# Reshaping a nanobody against arsenate reductase

An aspartate sits among leucines and a valine on a helix of the target, arsenate reductase (glutaredoxin) from Bacteroidota, placing a negative charge in an otherwise greasy stretch. All structures and binding effects described here come from prediction, not from laboratory tests.

Target sequence: MIIYYNPRCSKCREAKELLEDNKCDFEIRDYLSIPPSKKEIKDLLDKLGVLAYDIIRKKESLFLEKYSDKKYTNTQWIKILSENPILMERPIVVDGEKAVVGRPPVLILDLLNRSKRKK

Starting nanobody (VHH): QVQLQESGGGLVQPGGSLRLSCAASGFTVSDYLMSWVRQAPGEGREWVSTISRIKGRTYYADSVEGRFTIARDNVKNTLYLLMDSLKSDDTAVYYCARPGDYGTFLGFGYWGQGTQVTVSS

A model of the two together, with the target as the first chain:
Amino acid sequence: MIIYYNPRCSKCREAKELLEDNKCDFEIRDYLSIPPSKKEIKDLLDKLGVLAYDIIRKKESLFLEKYSDKKYTNTQWIKILSENPILMERPIVVDGEKAVVGRPPVLILDLLNRSKRKK
Amino acid sequence: QVQLQESGGGLVQPGGSLRLSCAASGFTVSDYLMSWVRQAPGEGREWVSTISRIKGRTYYADSVEGRFTIARDNVKNTLYLLMDSLKSDDTAVYYCARPGDYGTFLGFGYWGQGTQVTVSS
Repeated sequence: MIIYYNPRCSKCREAKELLEDNKCDFEIRDYLSIPPSKKEIKDLLDKLGVLAYDIIRKKESLFLEKYSDKKYTNTQWIKILSENPILMERPIVVDGEKAVVGRPPVLILDLLNRSKRKK
Repeated sequence: QVQLQESGGGLVQPGGSLRLSCAASGFTVSDYLMSWVRQAPGEGREWVSTISRIKGRTYYADSVEGRFTIARDNVKNTLYLLMDSLKSDDTAVYYCARPGDYGTFLGFGYWGQGTQVTVSS
């Protein structure tokens, strides 16, 4: 289990606490210090089942200044996220082939005890 | 097919109580993380409460903790929100919500049509 984590984000701290309270083994992905590659972002989007635009923080000043009136392909948005990790929504929790955006943080609990979910 | 239908909303005085119901079909409520979300006029959606699947641990937004209780009835396949000590700030349309299927939606993928709660003197 991996958490895409920013310690300055309250939703990230809440999500991490939920994982700890549930005795989960997880790794911290410091995506701001070590930006995700285009391949990592593409794999993440596949696990989330969304497009890159769906995980952009649209209130971020960089987005508003440079990108808000632009139309890009999904491949171009992936490149933009890899170059500007501040634009990526957080927290994101990954467990095997599944991922969840923790907004609200309780949504990460959807990853727990998943063997009974309908396929 | 997944369906959610809320009921039990109405007009109530401050300090009053209401019980909301969410009848579910197409899935078993105890197998999913189930939530209540509300939307006041002219505002975005605000998460209210969640009950975890299987063991049924409960979680509440700070604004409702101590006043609201989320519950489920697995026999009736129904989610409840028991609301006590209601305030004017609780006026909103209340939705029950379920997570989407993996690989399809970000966040809550299934919503009911909502039930109106109005708290006024």

That aspartate is target D110, initially met by binder P99 and Y102 in the CDR3 loop. Nearby, binder L33, W47, T50, Y59 and F108 cover a nonpolar patch that includes target P104, V106, L107 and L109. Numbering is sequential along each chain and follows no antibody scheme. Each trial makes one mutation in the parent, the best design so far.

## Trial 1: I54H

Problem: Does I54H in CDR2 confer improved recognition of the target?

Solution: Yes, predicted recognition improves. The isoleucine has no lasting contact, whereas histidine grazes target N113 and S115. A polar ring may suit these polar neighbours better than a hydrocarbon does, though such light contact is thin evidence. I54H is carried forward.

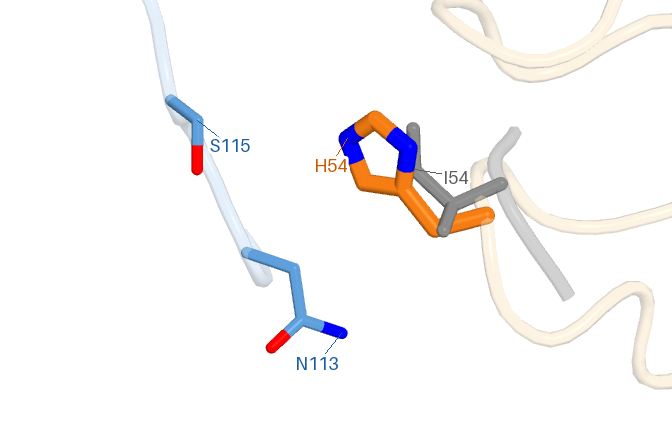
I54H, with the old side chain in gray, the new one in orange, and target N113 and S115 in blue. Dashes in these pictures mark polar contacts in a single prediction; some don't hold up in repeat predictions, and the text doesn't count them.

## Trial 2: T104H

Problem: What happens to binding when CDR3 carries T104H?

Solution: It is predicted to stay about the same. Threonine and histidine both only skim target L48 and G49, so the larger ring seems to find little to hold. Elsewhere, binder L33 gains contact with target L107, while binder R53 stops packing against target N113. The parent keeps T104.

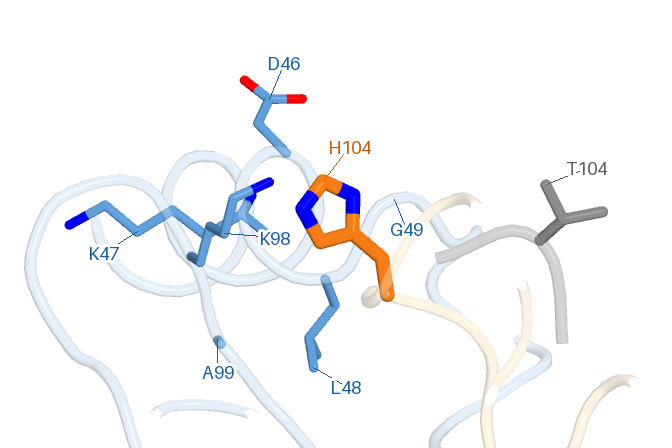
T104H near target L48 and G49, with the old binder laid onto the new pose.

## Trial 3: R53T

Problem: Does R53T in CDR2 undermine what the parent already does well?

Solution: Yes, it undermines the modelled binding. Arginine forms a salt bridge with target D110, hydrogen bonds to the backbone of D110 and L112, and rests against N113. Threonine only packs and hydrogen bonds with N113. Losing arginine's reach and charge pairing apparently outweighs any relief from removing a positive charge near target R114. R53 stays.

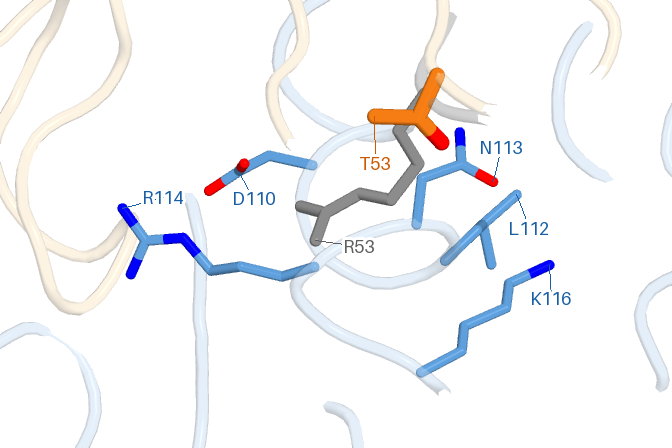
R53T beside target D110, L112, N113 and R114.

## Trial 4: G103Y

Problem: Imagine a binder that differs from the parent only by G103Y in CDR3. How would its affinity compare?

Solution: Its predicted affinity is far lower. Glycine lightly brushes target L48, G49 and V50, while the tyrosine variant cannot be placed reliably on the target. The ring may lack room, or the loop may need glycine's backbone freedom. The mutation is dropped.

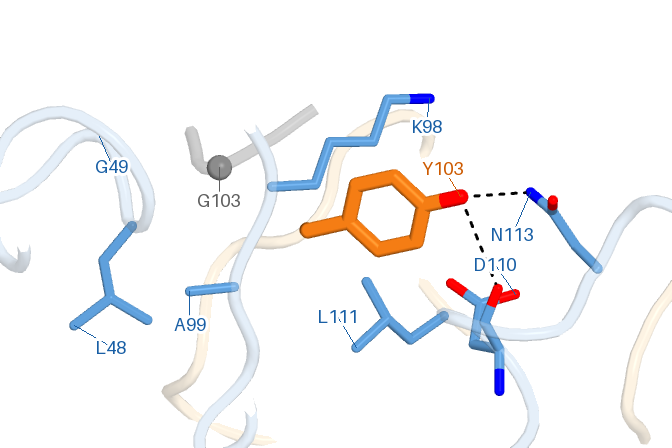
G103Y with target residues including L48, G49, K98 and D110.

## Trial 5: S52T

Problem: Could S52T in CDR2 cost the binder some of its grip?

Solution: No, the computed grip tightens. Serine makes no consistent contact, but threonine packs against target L109, and binder L33 gains contact with target D110. The extra methyl group plausibly fills space beside the target's leucine without sacrificing the hydroxyl. S52T joins I54H in the parent.

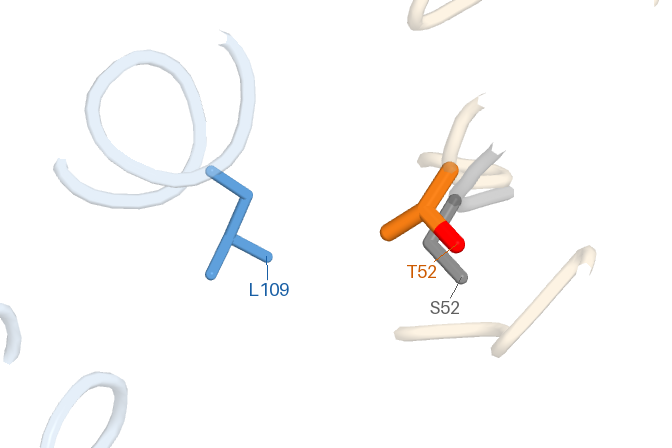
S52T beside target L109.

## Trial 6: Y59V

Problem: Does Y59V in CDR2 help the binder recognise the target?

Solution: No, predicted recognition worsens sharply. Tyrosine lies against target L18, V106 and L109 and hydrogen bonds to N22. The variant yields no trustworthy binding arrangement. Valine is hydrophobic, but it is probably too short to span this patch and has no hydroxyl to offer. Y59 stays.

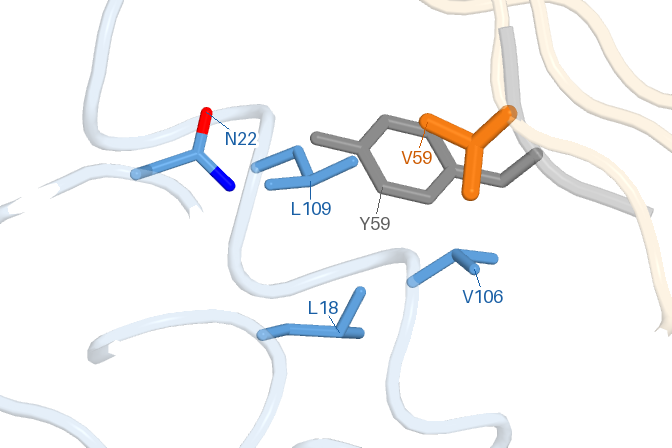
Y59V with target L18, N22, V106 and L109.

## Trial 7: P99Y

Problem: What happens to binding with P99Y, near the start of CDR3?

Solution: It is expected to fall steeply. Proline sits against target D110, and with tyrosine the binder's position becomes uncertain. Proline's compact ring restricts the backbone, so the mutation may both disturb the loop's shape and crowd the target's helix. The parent is unchanged.

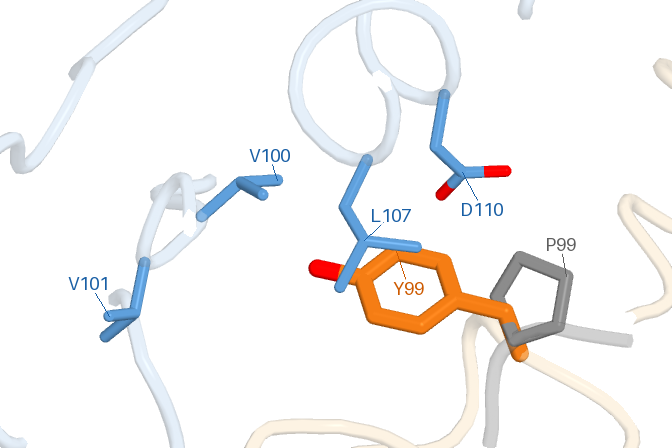
P99Y with target V100, V101, L107 and D110.

## Trial 8: F105K

Problem: Does F105K in CDR3 undermine the parent's hold on the target?

Solution: No, it builds on it, with a large predicted gain. Neither side chain keeps up contact with the target, so direct interactions do not explain the result. Binder Y102 does change partners, packing against target L48 and G49 while giving up K98 and a hydrogen bond to the backbone of E97. Exchanging a greasy ring for a water-loving lysine may let the loop settle differently. F105K is carried forward.

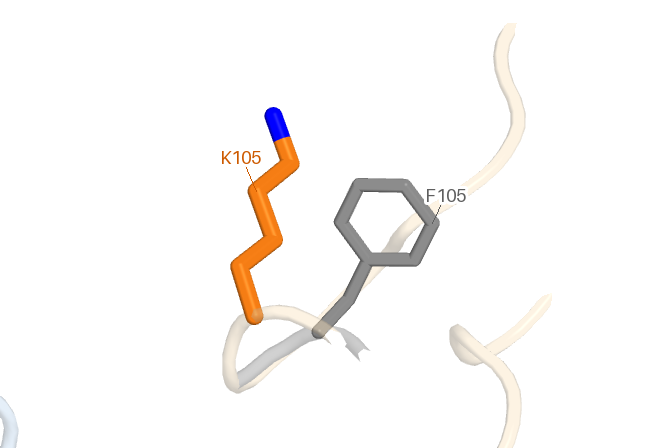
F105K, with no target residue close enough to be drawn.

## Trial 9: L33M

Problem: Suppose the only change to the parent is L33M in CDR1. How would affinity compare?

Solution: Modelled affinity is lower. Leucine contacts target L109 and D110. Methionine keeps both and also reaches V106 and L107, but binder K55 loses its contact with target N113. The wider reach may not repay the cost of ordering a more flexible side chain, or branched leucine may simply fit better. L33 stays.

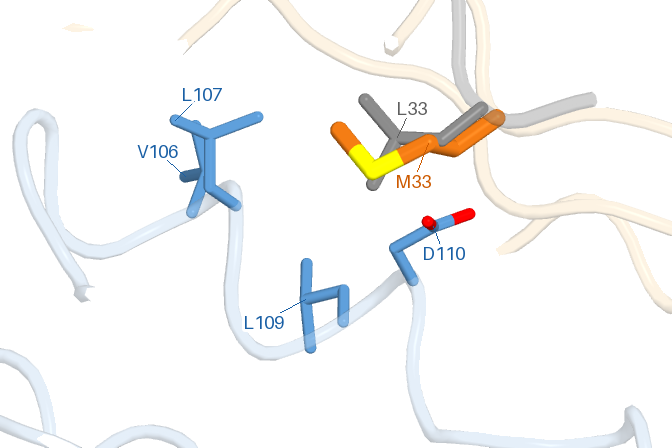
L33M beside target V106, L107, L109 and D110.

## Trial 10: K55G

Problem: Could K55G in CDR2 cost the binder some grip?

Solution: Yes, the predicted grip loosens greatly. Lysine leans on target N113, whereas glycine holds onto nothing, and a new contact between binder Y102 and target K47 does not compensate. The loss is large for so modest a contact, suggesting that glycine may also make CDR2 too flexible. K55 is retained.

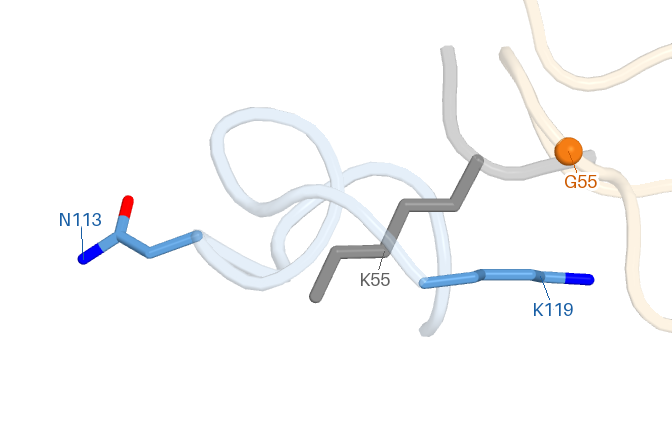
K55G with target N113 and K119.

## Trial 11: G107K

Problem: Does G107K in CDR3 confer better recognition of the target?

Solution: No, computed recognition is much worse. Glycine just reaches target L107, and lysine finds no stable partner. Binder P99 also loses target L107, while binder Y102 loses its packing with target L48 and its hydrogen bond to the D46 backbone. These scattered losses suggest that a long side chain here distorts the loop. The glycine stays.

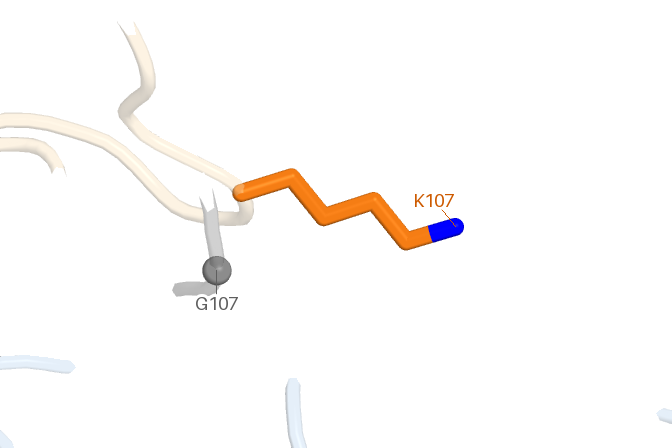
G107K, with the old binder laid onto the new pose and no target residue near enough to be drawn.

## Trial 12: Y102G

Problem: What happens to binding in the CDR3 variant Y102G?

Solution: It is predicted to go down. Tyrosine packs along target D46, L48 and G49 and hydrogen bonds to the backbone of D46. Glycine merely grazes target K98, and binder K55 parts from target N113. Removing the broad ring probably leaves this part of the site poorly covered. Y102 is kept.

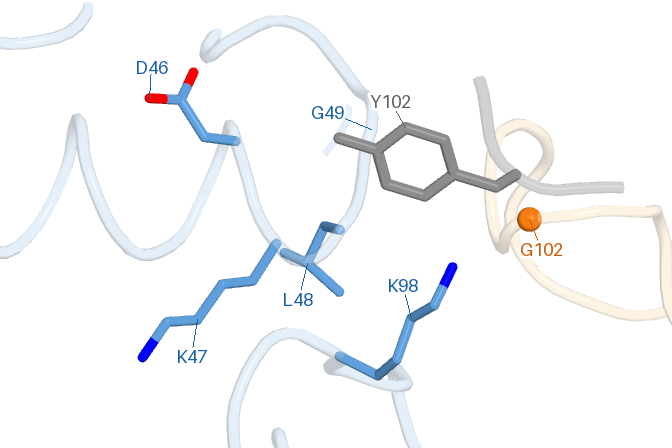
Y102G with target D46, K47, L48, G49 and K98.

## Trial 13: L33W

Problem: Does L33W in CDR1 undercut what the parent does well?

Solution: Yes, it severely undercuts predicted binding. The parent's leucine fits against target L109 and D110, but no dependable complex emerges with tryptophan. Its rigid double ring is probably too bulky to sit so close to the target's helix. The mutation is set aside.

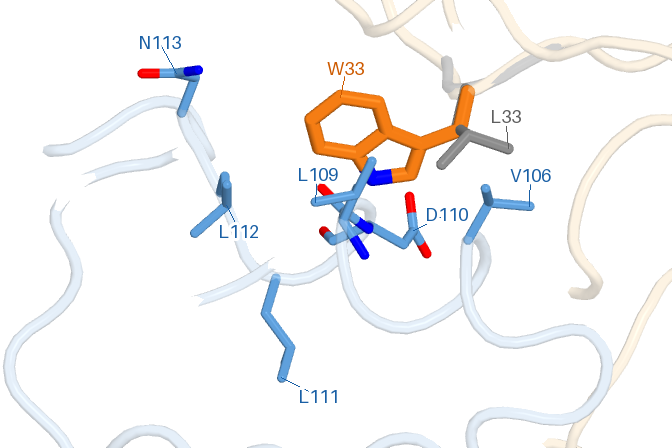
L33W near target V106, L109 and D110, with the variant laid onto the parent's pose.

## Trial 14: L33K

Problem: Picture the parent with L33K as its only difference. How would its affinity compare?

Solution: Expected affinity is far lower. The variant's placement is too uncertain to show what replaces leucine's packing against target L109 and D110. Lysine could in principle pair with the aspartate, but the surroundings are largely nonpolar, and burying a charge there is likely costly. The leucine remains.

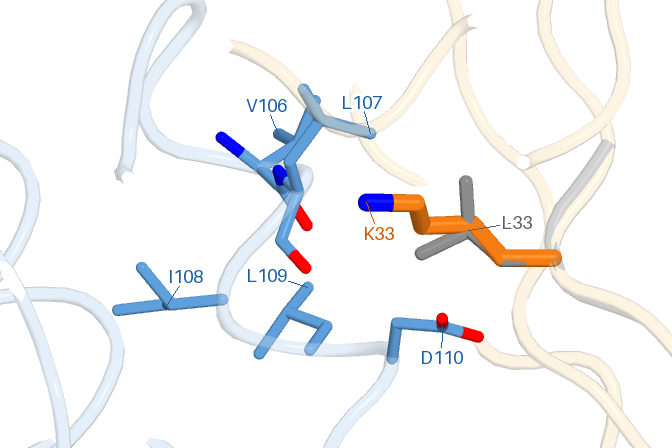
L33K near target V106, L107, L109 and D110, with the variant laid onto the parent's pose.

## Trial 15: L33E

Problem: Could L33E cost the binder some of its hold?

Solution: Yes, the modelled hold weakens drastically. Again, no reliable bound structure emerges. If the binder stayed in place, glutamate would bring a negative charge close to both acidic target D110 and greasy L109. Since lysine also fares badly, nonpolar fit probably matters more than the sign of the charge. The parent stands.

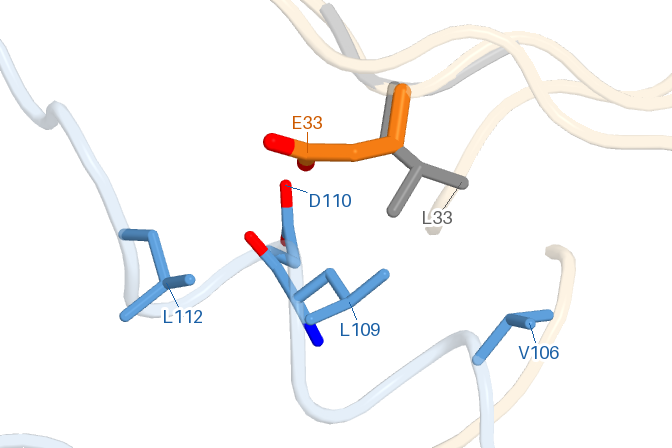
L33E near target V106, L109, D110 and L112, with the variant laid onto the parent's pose.

## Trial 16: Y59W

Problem: Does Y59W in CDR2 improve recognition of the target?

Solution: No, predicted recognition deteriorates greatly. Tryptophan keeps tyrosine's contacts with target L18 and L109 but only packs against N22, losing the hydrogen bond. Binder W47 separates from target P104, binder P99 leaves target D110, and binder R53 lies near the like charge of target R114. A new backbone hydrogen bond between binder G103 and target G49 does not offset this. With valine also disfavoured, the position seems to need tyrosine's size and hydroxyl, and Y59 stays.

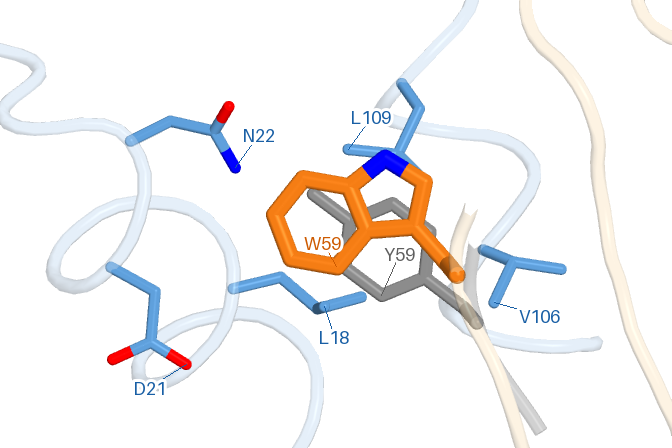
Y59W with target L18, D21, N22, V106 and L109.

## What this target wants from a binder

The best design carries I54H, S52T and F105K, and is predicted to bind far better than the starting nanobody, with a confidently modelled interface.

Final sequence: QVQLQESGGGLVQPGGSLRLSCAASGFTVSDYLMSWVRQAPGEGREWVSTITRHKGRTYYADSVEGRFTIARDNVKNTLYLLMDSLKSDDTAVYYCARPGDYGTKLGFGYWGQGTQVTVSS

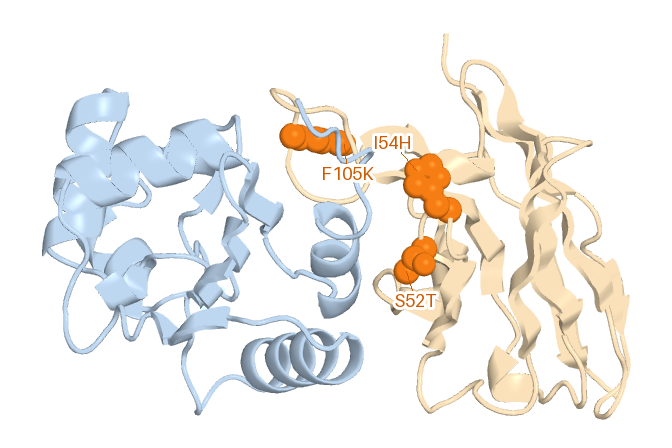
The final complex, with the target pale blue, the binder pale orange and the mutated side chains as orange spheres.

The predictions favour closely fitted nonpolar cover over target P104, V106, L107 and L109. On the binder, that means leucine at 33, threonine at 52 and tyrosine at 59, which also hydrogen bonds to target N22. Binder W47, T50 and F108 complete this cover, and binder L106 meets target V50, D54 and V101, though none of these is varied here.

Around that core, the predictions favour binder R53 to pair with target D110, binder K55 against target N113, and binder Y102 along target D46, L48 and G49. They also prefer histidine at binder position 54 and lysine at 105 over the original hydrophobic residues, despite little or no direct contact.

They argue against charge, extra length or bulk at binder position 33, and against large side chains replacing P99, G103 or G107. They likewise discourage shortening binder R53, K55 or Y102, or exchanging Y59 for valine or tryptophan.